# Substitutions in a nanobody directed at a UPF0033 domain

The target was a UPF0033 domain-containing protein from Euryarchaeota.

Target sequence: MELKLKQIEDGVFELDVRGNACPFPQIYTELALKKIGDARLEIITDNPPSARDLPIVLKKRGYQVESEKEGDHWRIKIWK

Starting nanobody, numbered sequentially along the chain: EVQLVESGGGLVQAGGSLRLSCVASGIDIIHHYMAWYRQPPGNERDWVATISEDSTYYADSVKGRFTVSRDNAKNTLYLQMNSLEPEDTATYYCWDADNEIWGQGTLVTVSS

Predicted starting complex, target first:
Amino acid sequence: MELKLKQIEDGVFELDVRGNACPFPQIYTELALKKIGDARLEIITDNPPSARDLPIVLKKRGYQVESEKEGDHWRIKIWK
Amino acid sequence: EVQLVESGGGLVQAGGSLRLSCVASGIDIIHHYMAWYRQPPGNERDWVATISEDSTYYADSVKGRFTVSRDNAKNTLYLQMNSLEPEDTATYYCWDADNEIWGQGTLVTVSS
């Protein structure tokens, strides 16, 4: 249950949630956003429903979101 | 020191109800992601429910039967369990996801 945030650049964190089914990619993303404050977050998921739905949910909550497929997974970039 | 203490477990017949409590001390849980997990005998710990400031989430196996809630004035997390089945037999654990701290567990036994 440990949330493993990795700082990949100044003010940018990465969270790898591959291997997780709904609702955990969203729960872990929300926890990460709470911990990092105004920093940027990049989520790695291999779950197609999460790659489709996370951008929708986060945009409704006022985040800027870009999603890019990278081979067998998605990278979802989140900032304010 | 931060502690989570569960209570309210016991023996109940199938179809019955129980309400579990998790009292937090040393921290204020009002803004935390709090969760219930359960460990059936001889099995791994399974997720049951999560509550955040804004939302609740449930495992499919408990949807419609279990309700997670909290009382901010008492710094307490609850799990209302209705329509209990023998498969719900487990030790139930409280989890504070923000602090990554477990409670010690409370045993629920559902007899047929």

Nothing here was measured; every structure and every outcome is a computed prediction.

## Tyr33Leu and Ala97Arg

Computed against the starting nanobody, which served as the first baseline, Tyr33Leu with Ala97Arg was strongly negative for binding. Tyr33, in the binder's CDR1, had rested on the target's helical residues Ile27, Glu30 and Leu31 and hydrogen-bonded to Glu30. Ala97, in CDR3, had touched target Leu31. The mutant could not be placed reliably on the target. Either losing the ring or adding a long, charged side chain beside a leucine could have been responsible. Neither substitution was kept.

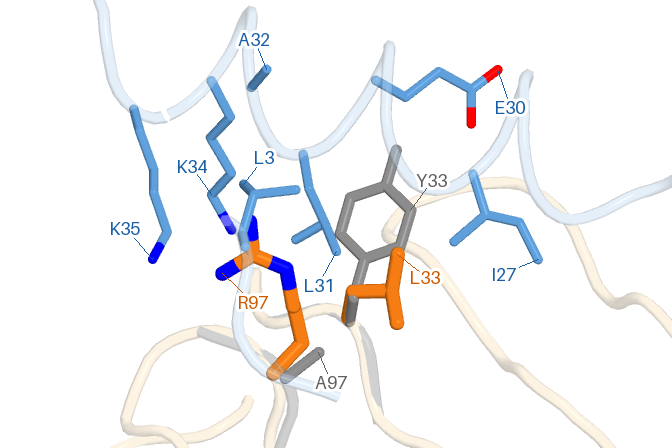
Tyr33Leu and Ala97Arg overlaid on the earlier pose near target Ile27, Glu30, Leu31 and Lys34, with old side chains gray, new ones orange and target residues blue. Dashes in these pictures mark polar contacts in a single prediction; the text counts only contacts that most of the models share.

## Trp95Tyr

The Trp95Tyr mutant was expected to bind about as well as the baseline. In CDR3, Trp95 had lain against Met1 at the target's N-terminus. Tyrosine preserved that packing and added a hydrogen bond to the same residue's backbone. Either aromatic ring apparently served, and the baseline retained tryptophan.

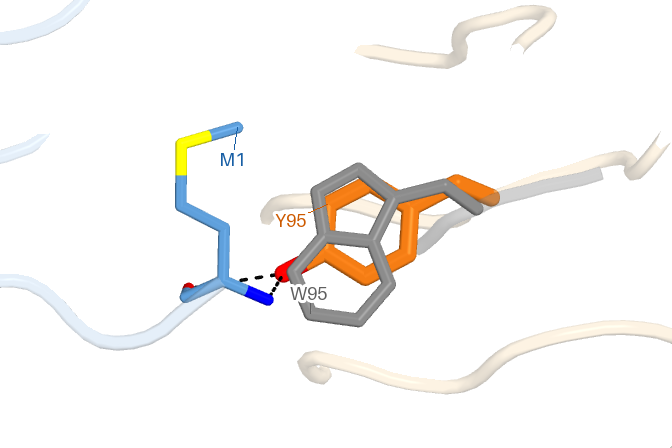
Trp95Tyr beside target Met1.

## Ala97Gln and Asp98Leu

For predicted binding, Ala97Gln with Asp98Leu was very harmful. These CDR3 neighbors had played different parts: Ala97 touched target Leu31, while Asp98 formed a salt bridge with target Lys34. No dependable complex emerged for the mutant. Leucine cannot pair with a charge, which offered one explanation, although placing polar glutamine beside a hydrophobic residue might also have been costly. Both were discarded.

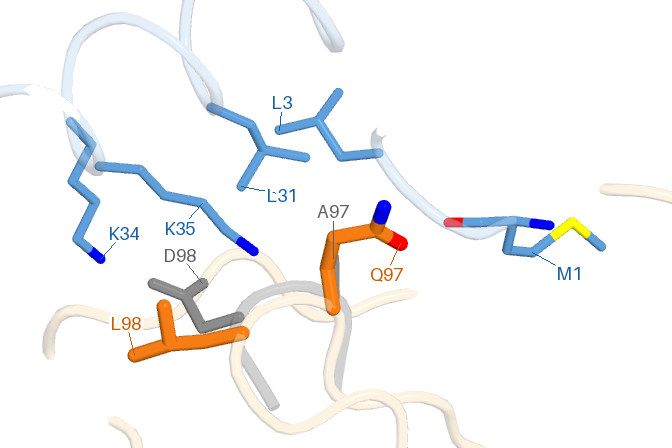
Ala97Gln and Asp98Leu overlaid on the earlier pose near target Leu31, Lys34 and Lys35.

## His31Ser and Asp98Arg

With His31Ser and Asp98Arg in place, modelled binding fell steeply. Both binder positions had engaged target Lys34, His31 of CDR1 through a backbone hydrogen bond and Asp98 through its charge. The mutant's position on the target was uncertain. Serine could in principle preserve a backbone bond, whereas arginine would turn attraction into repulsion, so Asp98Arg seemed the likelier cause, though it was not tested alone. The baseline was unchanged.

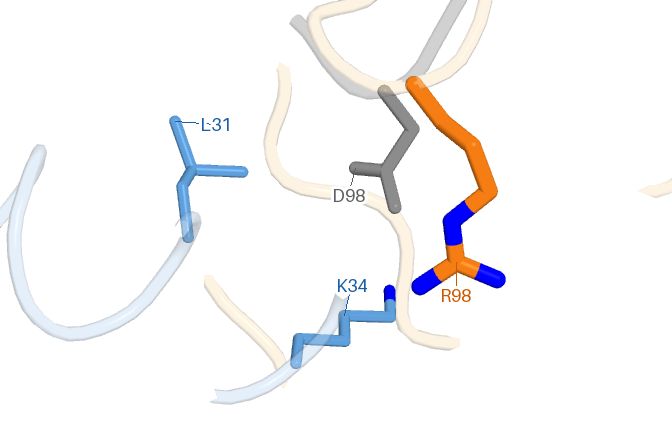
Asp98Arg overlaid on the earlier pose beside target Leu31 and Lys34.

## Ser55Arg and Ala97Met

Due to Ser55Arg and Ala97Met, the predicted interaction was reinforced. Ser55, in CDR2, had made no lasting contact. Arginine formed a salt bridge with target Glu30 and lay against target Arg61, despite their shared positive charge. In CDR3, methionine exchanged alanine's contact with target Leu31 for packing against Ile27 and Tyr28, a surface suited to a flexible, nonpolar chain. Either longer side chain could have supplied the gain, and both entered the baseline.

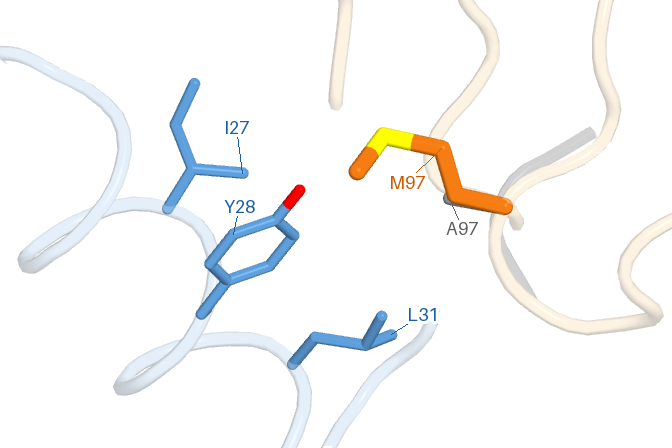
Ala97Met among target Ile27, Tyr28 and Leu31.

## Tyr57Trp

Computed against the new baseline, Tyr57Trp was essentially flat for binding. Tyr57, in CDR2, had covered target Pro23 and Ile27 and hydrogen-bonded to Glu30. Tryptophan kept the packing but lost the bond, while binder Asp54 gained a salt bridge with target Arg61. These changes may have offset each other. Tyrosine stayed.

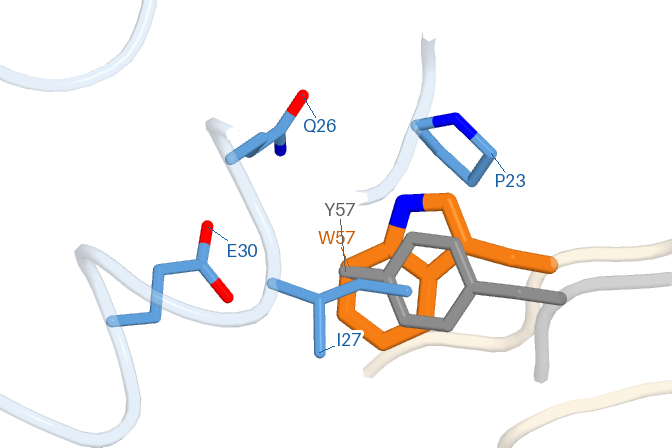
Tyr57Trp with target Pro23, Gln26, Ile27 and Glu30.

## Tyr33Trp and Tyr57Gly

The mutant carrying Tyr33Trp and Tyr57Gly was expected to bind far less avidly than the baseline. Both tyrosines had touched target Ile27 and hydrogen-bonded to Glu30, and without them no convincing binding arrangement was found. Tryptophan may have crowded the helix, and glycine left no side chain to cover target Pro23. Their effects could not be separated, and the pair was dropped.

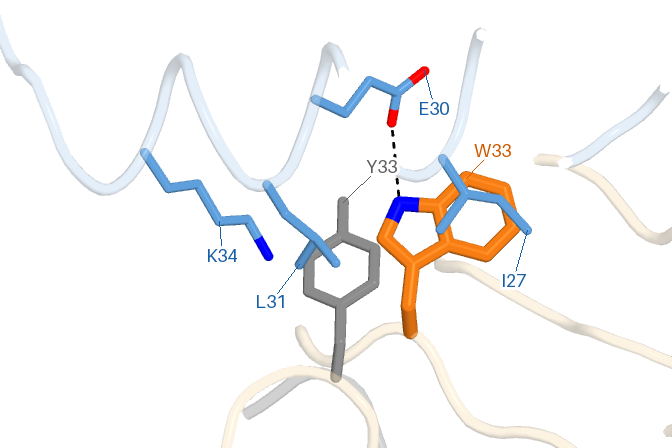
Tyr33Trp with target Ile27, Glu30, Leu31 and Lys34.

## Asp98Glu

For predicted binding, Asp98Glu was beneficial. The CDR3 aspartate had formed a salt bridge with target Lys34 and a backbone hydrogen bond to Lys35. Glutamate gave up the latter but kept the salt bridge and added packing against target Leu31 and Lys34. Its extra methylene probably let it lie along the helix while still presenting its charge. Binder Met97 lost contact with target Ile27, but the balance was favorable and Glu98 was carried forward.

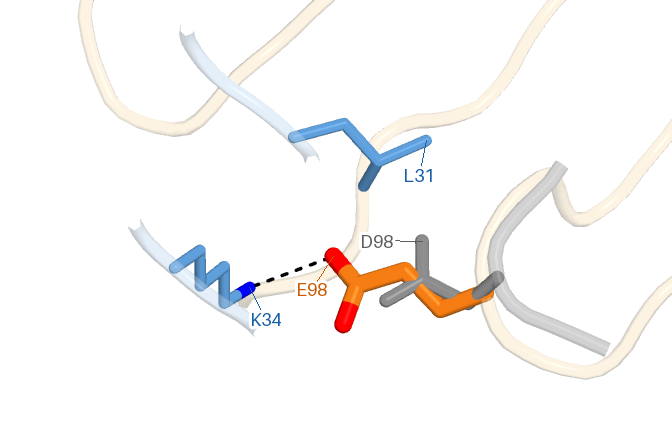
Asp98Glu beside target Leu31 and Lys34.

## Tyr33Asp and Tyr57Trp

With Tyr33Asp and Tyr57Trp in place, computed binding dropped sharply. The complex was too uncertain for new contacts to be assigned. Tyr57Trp alone had been tolerated on an earlier baseline, so suspicion fell on Tyr33Asp, which removed a ring from target Ile27 and Leu31 and would put an acid near Glu30. However, binder Tyr57 now hydrogen-bonded to target Gln26 as well as Glu30, so its replacement might also have mattered. Neither was retained.

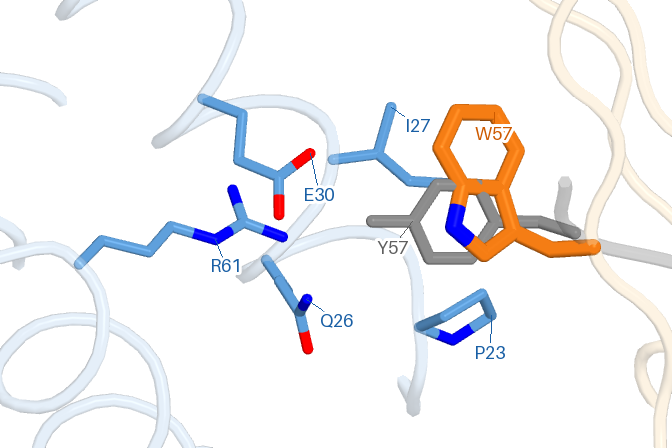
Tyr57Trp with target Pro23, Gln26, Ile27, Glu30 and Arg61.

## Thr50Phe and Glu98Tyr

Due to Thr50Phe and Glu98Tyr, the modelled interaction was severely undermined. Thr50, in CDR2, had sat against target Ile27, where a phenyl ring may not have fitted. Tyrosine at binder position 98 lacked the charge that had paired with target Lys34. With no trustworthy structure for the mutant, both explanations remained conjectures. The baseline stood.

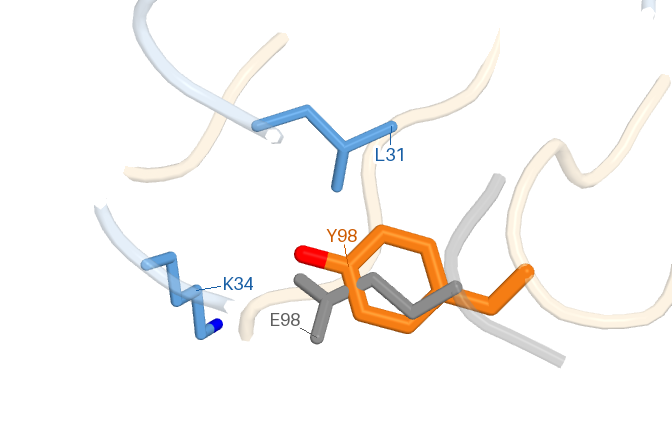
Glu98Tyr beside target Leu31 and Lys34.

## Tyr33Phe

Computed against the baseline, Tyr33Phe was positive for binding. Removing the hydroxyl cost this CDR1 residue its hydrogen bond to target Glu30, and its packing shifted from Ile27, Glu30 and Leu31 to Glu30, Leu31 and Lys34. Binder Ser52 now hydrogen-bonded to target Glu30, and binder Tyr57 gained packing against target Gln26. Meanwhile, binder Asp54 approached the like-charged target Glu30, and binder Met97 lost a contact with target Leu31.

The ring thus seemed more useful than the hydroxyl, perhaps because another residue could take over the polar role. Phe33 joined the baseline.

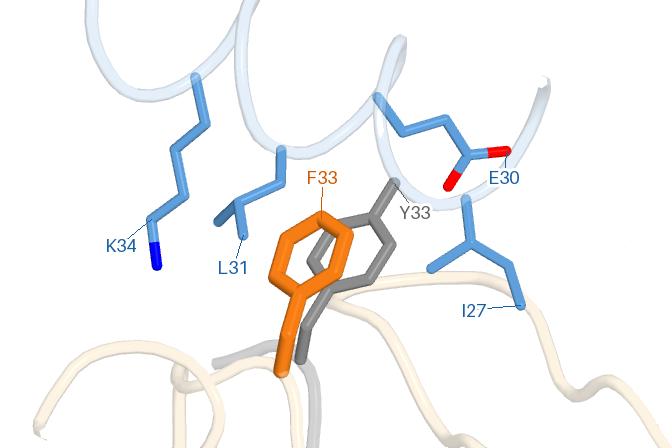
Tyr33Phe with target Ile27, Glu30, Leu31 and Lys34.

## Phe33Trp and Glu100Trp

The mutant carrying Phe33Trp and Glu100Trp was predicted to bind much less avidly than the baseline. The larger CDR1 ring traded target Lys34 for Ile27, and binder Ser52 lost its bond to target Glu30. In CDR3, where Glu100 had no persistent contact, tryptophan reached target Met1 and Glu2, and binder Met97 regained target Leu31. Added packing was evidently not enough. Tryptophan may have been too bulky at position 33, though it was never tested alone. Both substitutions were set aside.

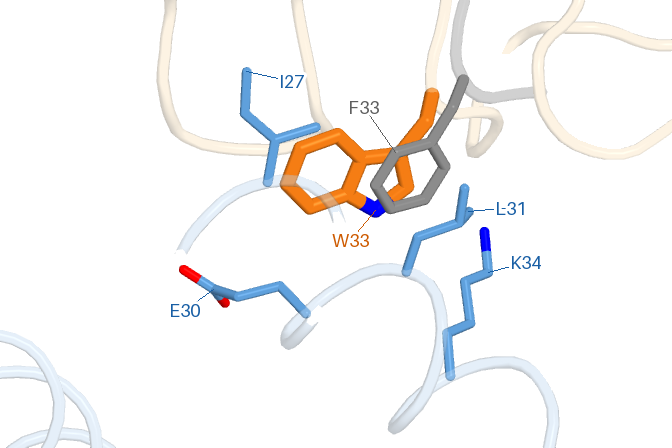
Phe33Trp with target Ile27, Glu30, Leu31 and Lys34.

## Asp54Tyr

For modelled binding, Asp54Tyr was harmful. The CDR2 aspartate had sat near the negative charge of target Glu30. Tyrosine removed that repulsion and rested against target Glu30 and Arg61, but neighboring binder Arg55 lost its salt bridge with Glu30. The bulky ring may have disturbed this cluster of charged side chains. Aspartate was retained.

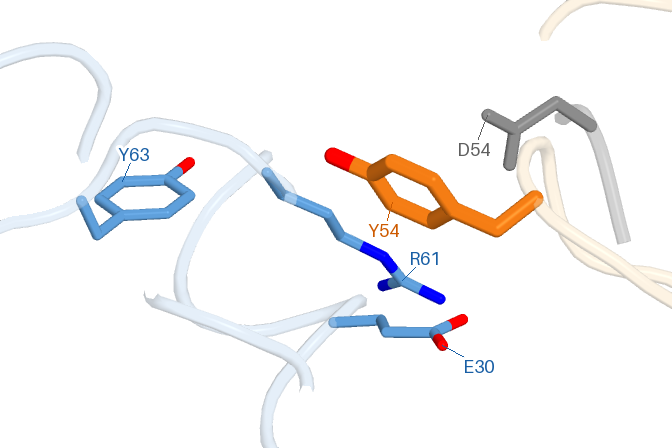
Asp54Tyr near target Glu30, Arg61 and Tyr63.

## His31Asp and Glu100Asp

With His31Asp and Glu100Asp in place, predicted binding rose. In CDR1, Asp31 preserved the backbone hydrogen bond to target Lys34, and its charge may have suited that lysine, although no salt bridge appeared. In CDR3, Asp100 settled against target Met1, which glutamate had not engaged. Binder Trp95 also regained its packing there, and binder Met97 formed a backbone-to-backbone hydrogen bond with the same residue. A closer fit at the target's N-terminus was a plausible explanation, but the credit belonged to the pair, and both were kept.

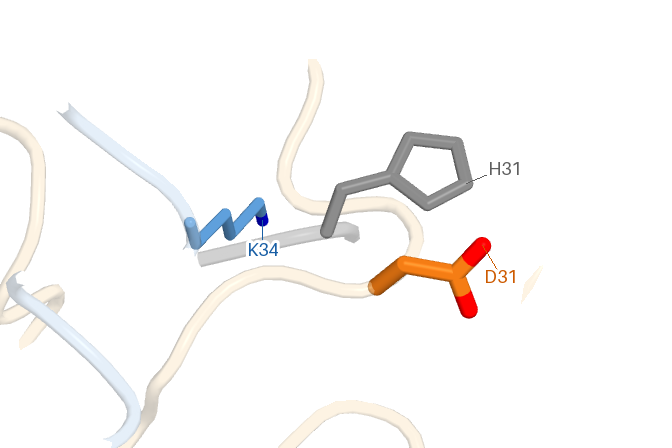
His31Asp beside target Lys34.

## Asp54Gly

Asp54Gly left the computed interaction largely undisturbed. The CDR2 aspartate now formed a salt bridge with target Arg61 while remaining close to the like-charged Glu30. Glycine engaged neither, so an attraction and a repulsion disappeared together and may have cancelled. The baseline kept Asp54.

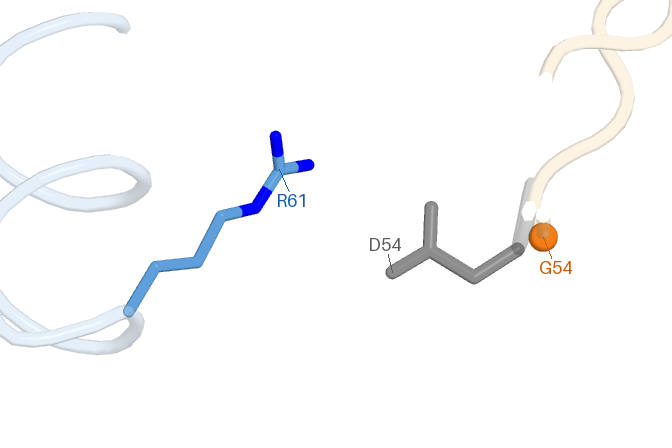
Asp54Gly near target Arg61.

## Ser52Lys

Computed against the baseline, Ser52Lys was strongly negative for binding. In CDR2, Ser52 by now only grazed target Glu30, and lysine did no more despite its complementary charge. Elsewhere, binder Asp31 and Phe33 lost their hold on target Lys34, the ring picking up target Ile27 instead. Binder Asp54 moved away from target Glu30, and binder Asp100 gained a hydrogen bond to the backbone of target Met1. The local contact did not explain the loss, though the long side chain may have shifted the binder. Serine stayed.

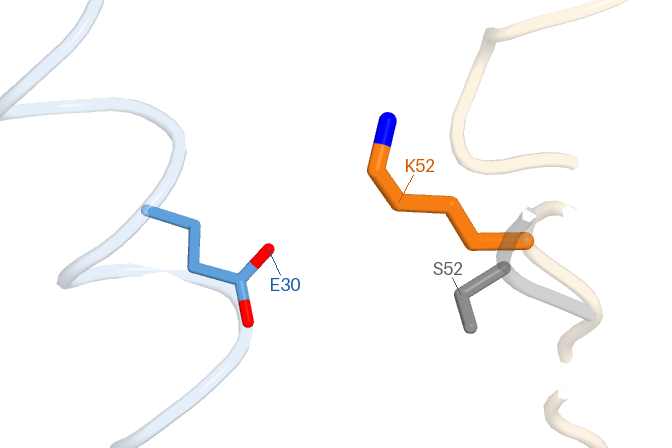
Ser52Lys near target Glu30, with the old binder overlaid on the new pose.

## Arg55Glu

The Arg55Glu mutant was expected to bind much as the baseline did. Arg55, in CDR2, no longer paired with target Glu30 but still leaned on the positively charged target Arg61. Glutamate replaced that packing with a salt bridge to the same residue. Since even a charge reversal made little difference, the charge here seemed to matter little at this stage. Arginine was retained.

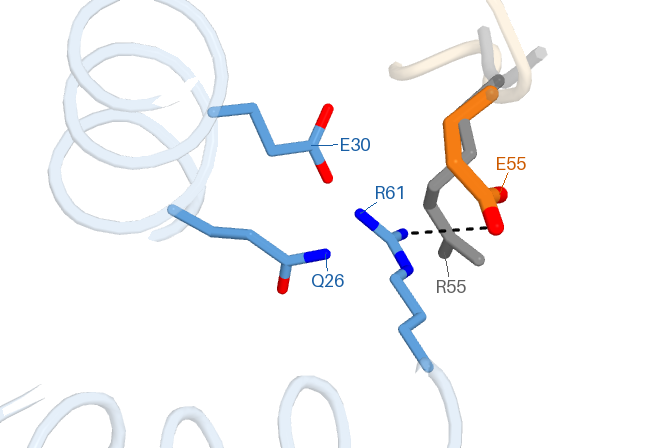
Arg55Glu with target Gln26, Glu30 and Arg61.

## Glu98Asp

For predicted binding, Glu98Asp was detrimental. The shorter CDR3 acid kept the salt bridge with target Lys34 and recovered the backbone hydrogen bond to Lys35, but gave up packing against Leu31 and Lys34. Binder Met97 gained contact with target Leu31 while losing its backbone bond to target Met1. This reversal supported the inference that length mattered as well as charge, and Glu98 remained.

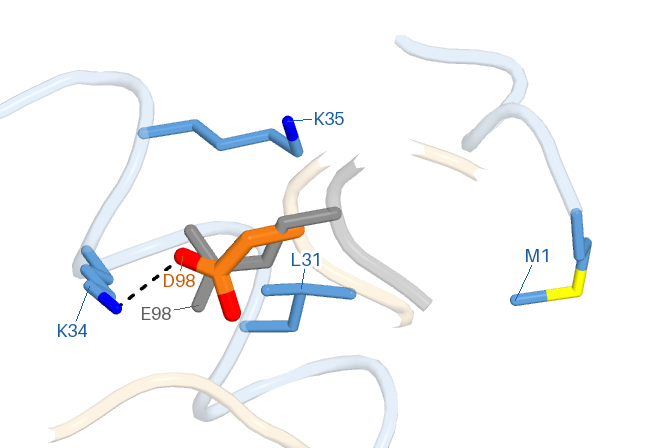
Glu98Asp with target Met1, Leu31, Lys34 and Lys35.

## The resulting design and the target's preferences

The best design carried His31Asp, Tyr33Phe, Ser55Arg, Ala97Met, Asp98Glu and Glu100Asp. Its predicted binding was far better than that of the starting nanobody, and its interface was modelled with confidence.

Final sequence: EVQLVESGGGLVQAGGSLRLSCVASGIDIIDHFMAWYRQPPGNERDWVATISEDRTYYADSVKGRFTVSRDNAKNTLYLQMNSLEPEDTATYYCWDMENDIWGQGTLVTVSS

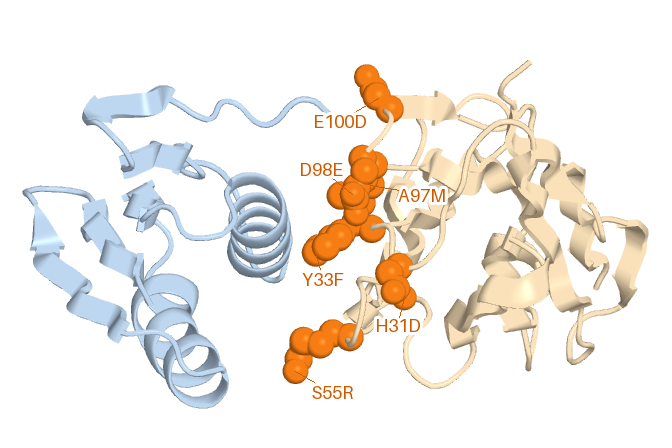
The whole final complex, with the target pale blue, the binder pale orange and the substituted side chains as orange spheres.

The predictions favored a binder that covered the target's helical face from Ile27 to Lys34. The clearest preferences were for phenylalanine at binder position 33, lying against target Glu30, Leu31 and Lys34, and glutamate at binder position 98, combining packing with a salt bridge to target Lys34.

Around target Pro23, Phe24 and Ile27, the interface rested on framework Trp47 and on Thr50 and an aromatic residue at position 57 in CDR2. Target Met1 was held by Trp95, Met97 and Asp100 of CDR3, with tyrosine also tolerated at 95. Binder Asp31, Met97 and Asp100 were each favored only as part of a pair. Near target Arg61, binder position 55 accepted either charge, and position 54 accepted aspartate or glycine.

The predictions argued against lysine at binder position 52, tyrosine at 54 and a shorter acid at 98. Every mutant that removed the acid at 98, or put leucine, aspartate or tryptophan at 33, also fared much worse, as did those with Phe50 or Gly57, although each carried a second substitution. Overall, the models favored a compact aromatic ring on the target helix and an acid long enough to pack beside its lysine.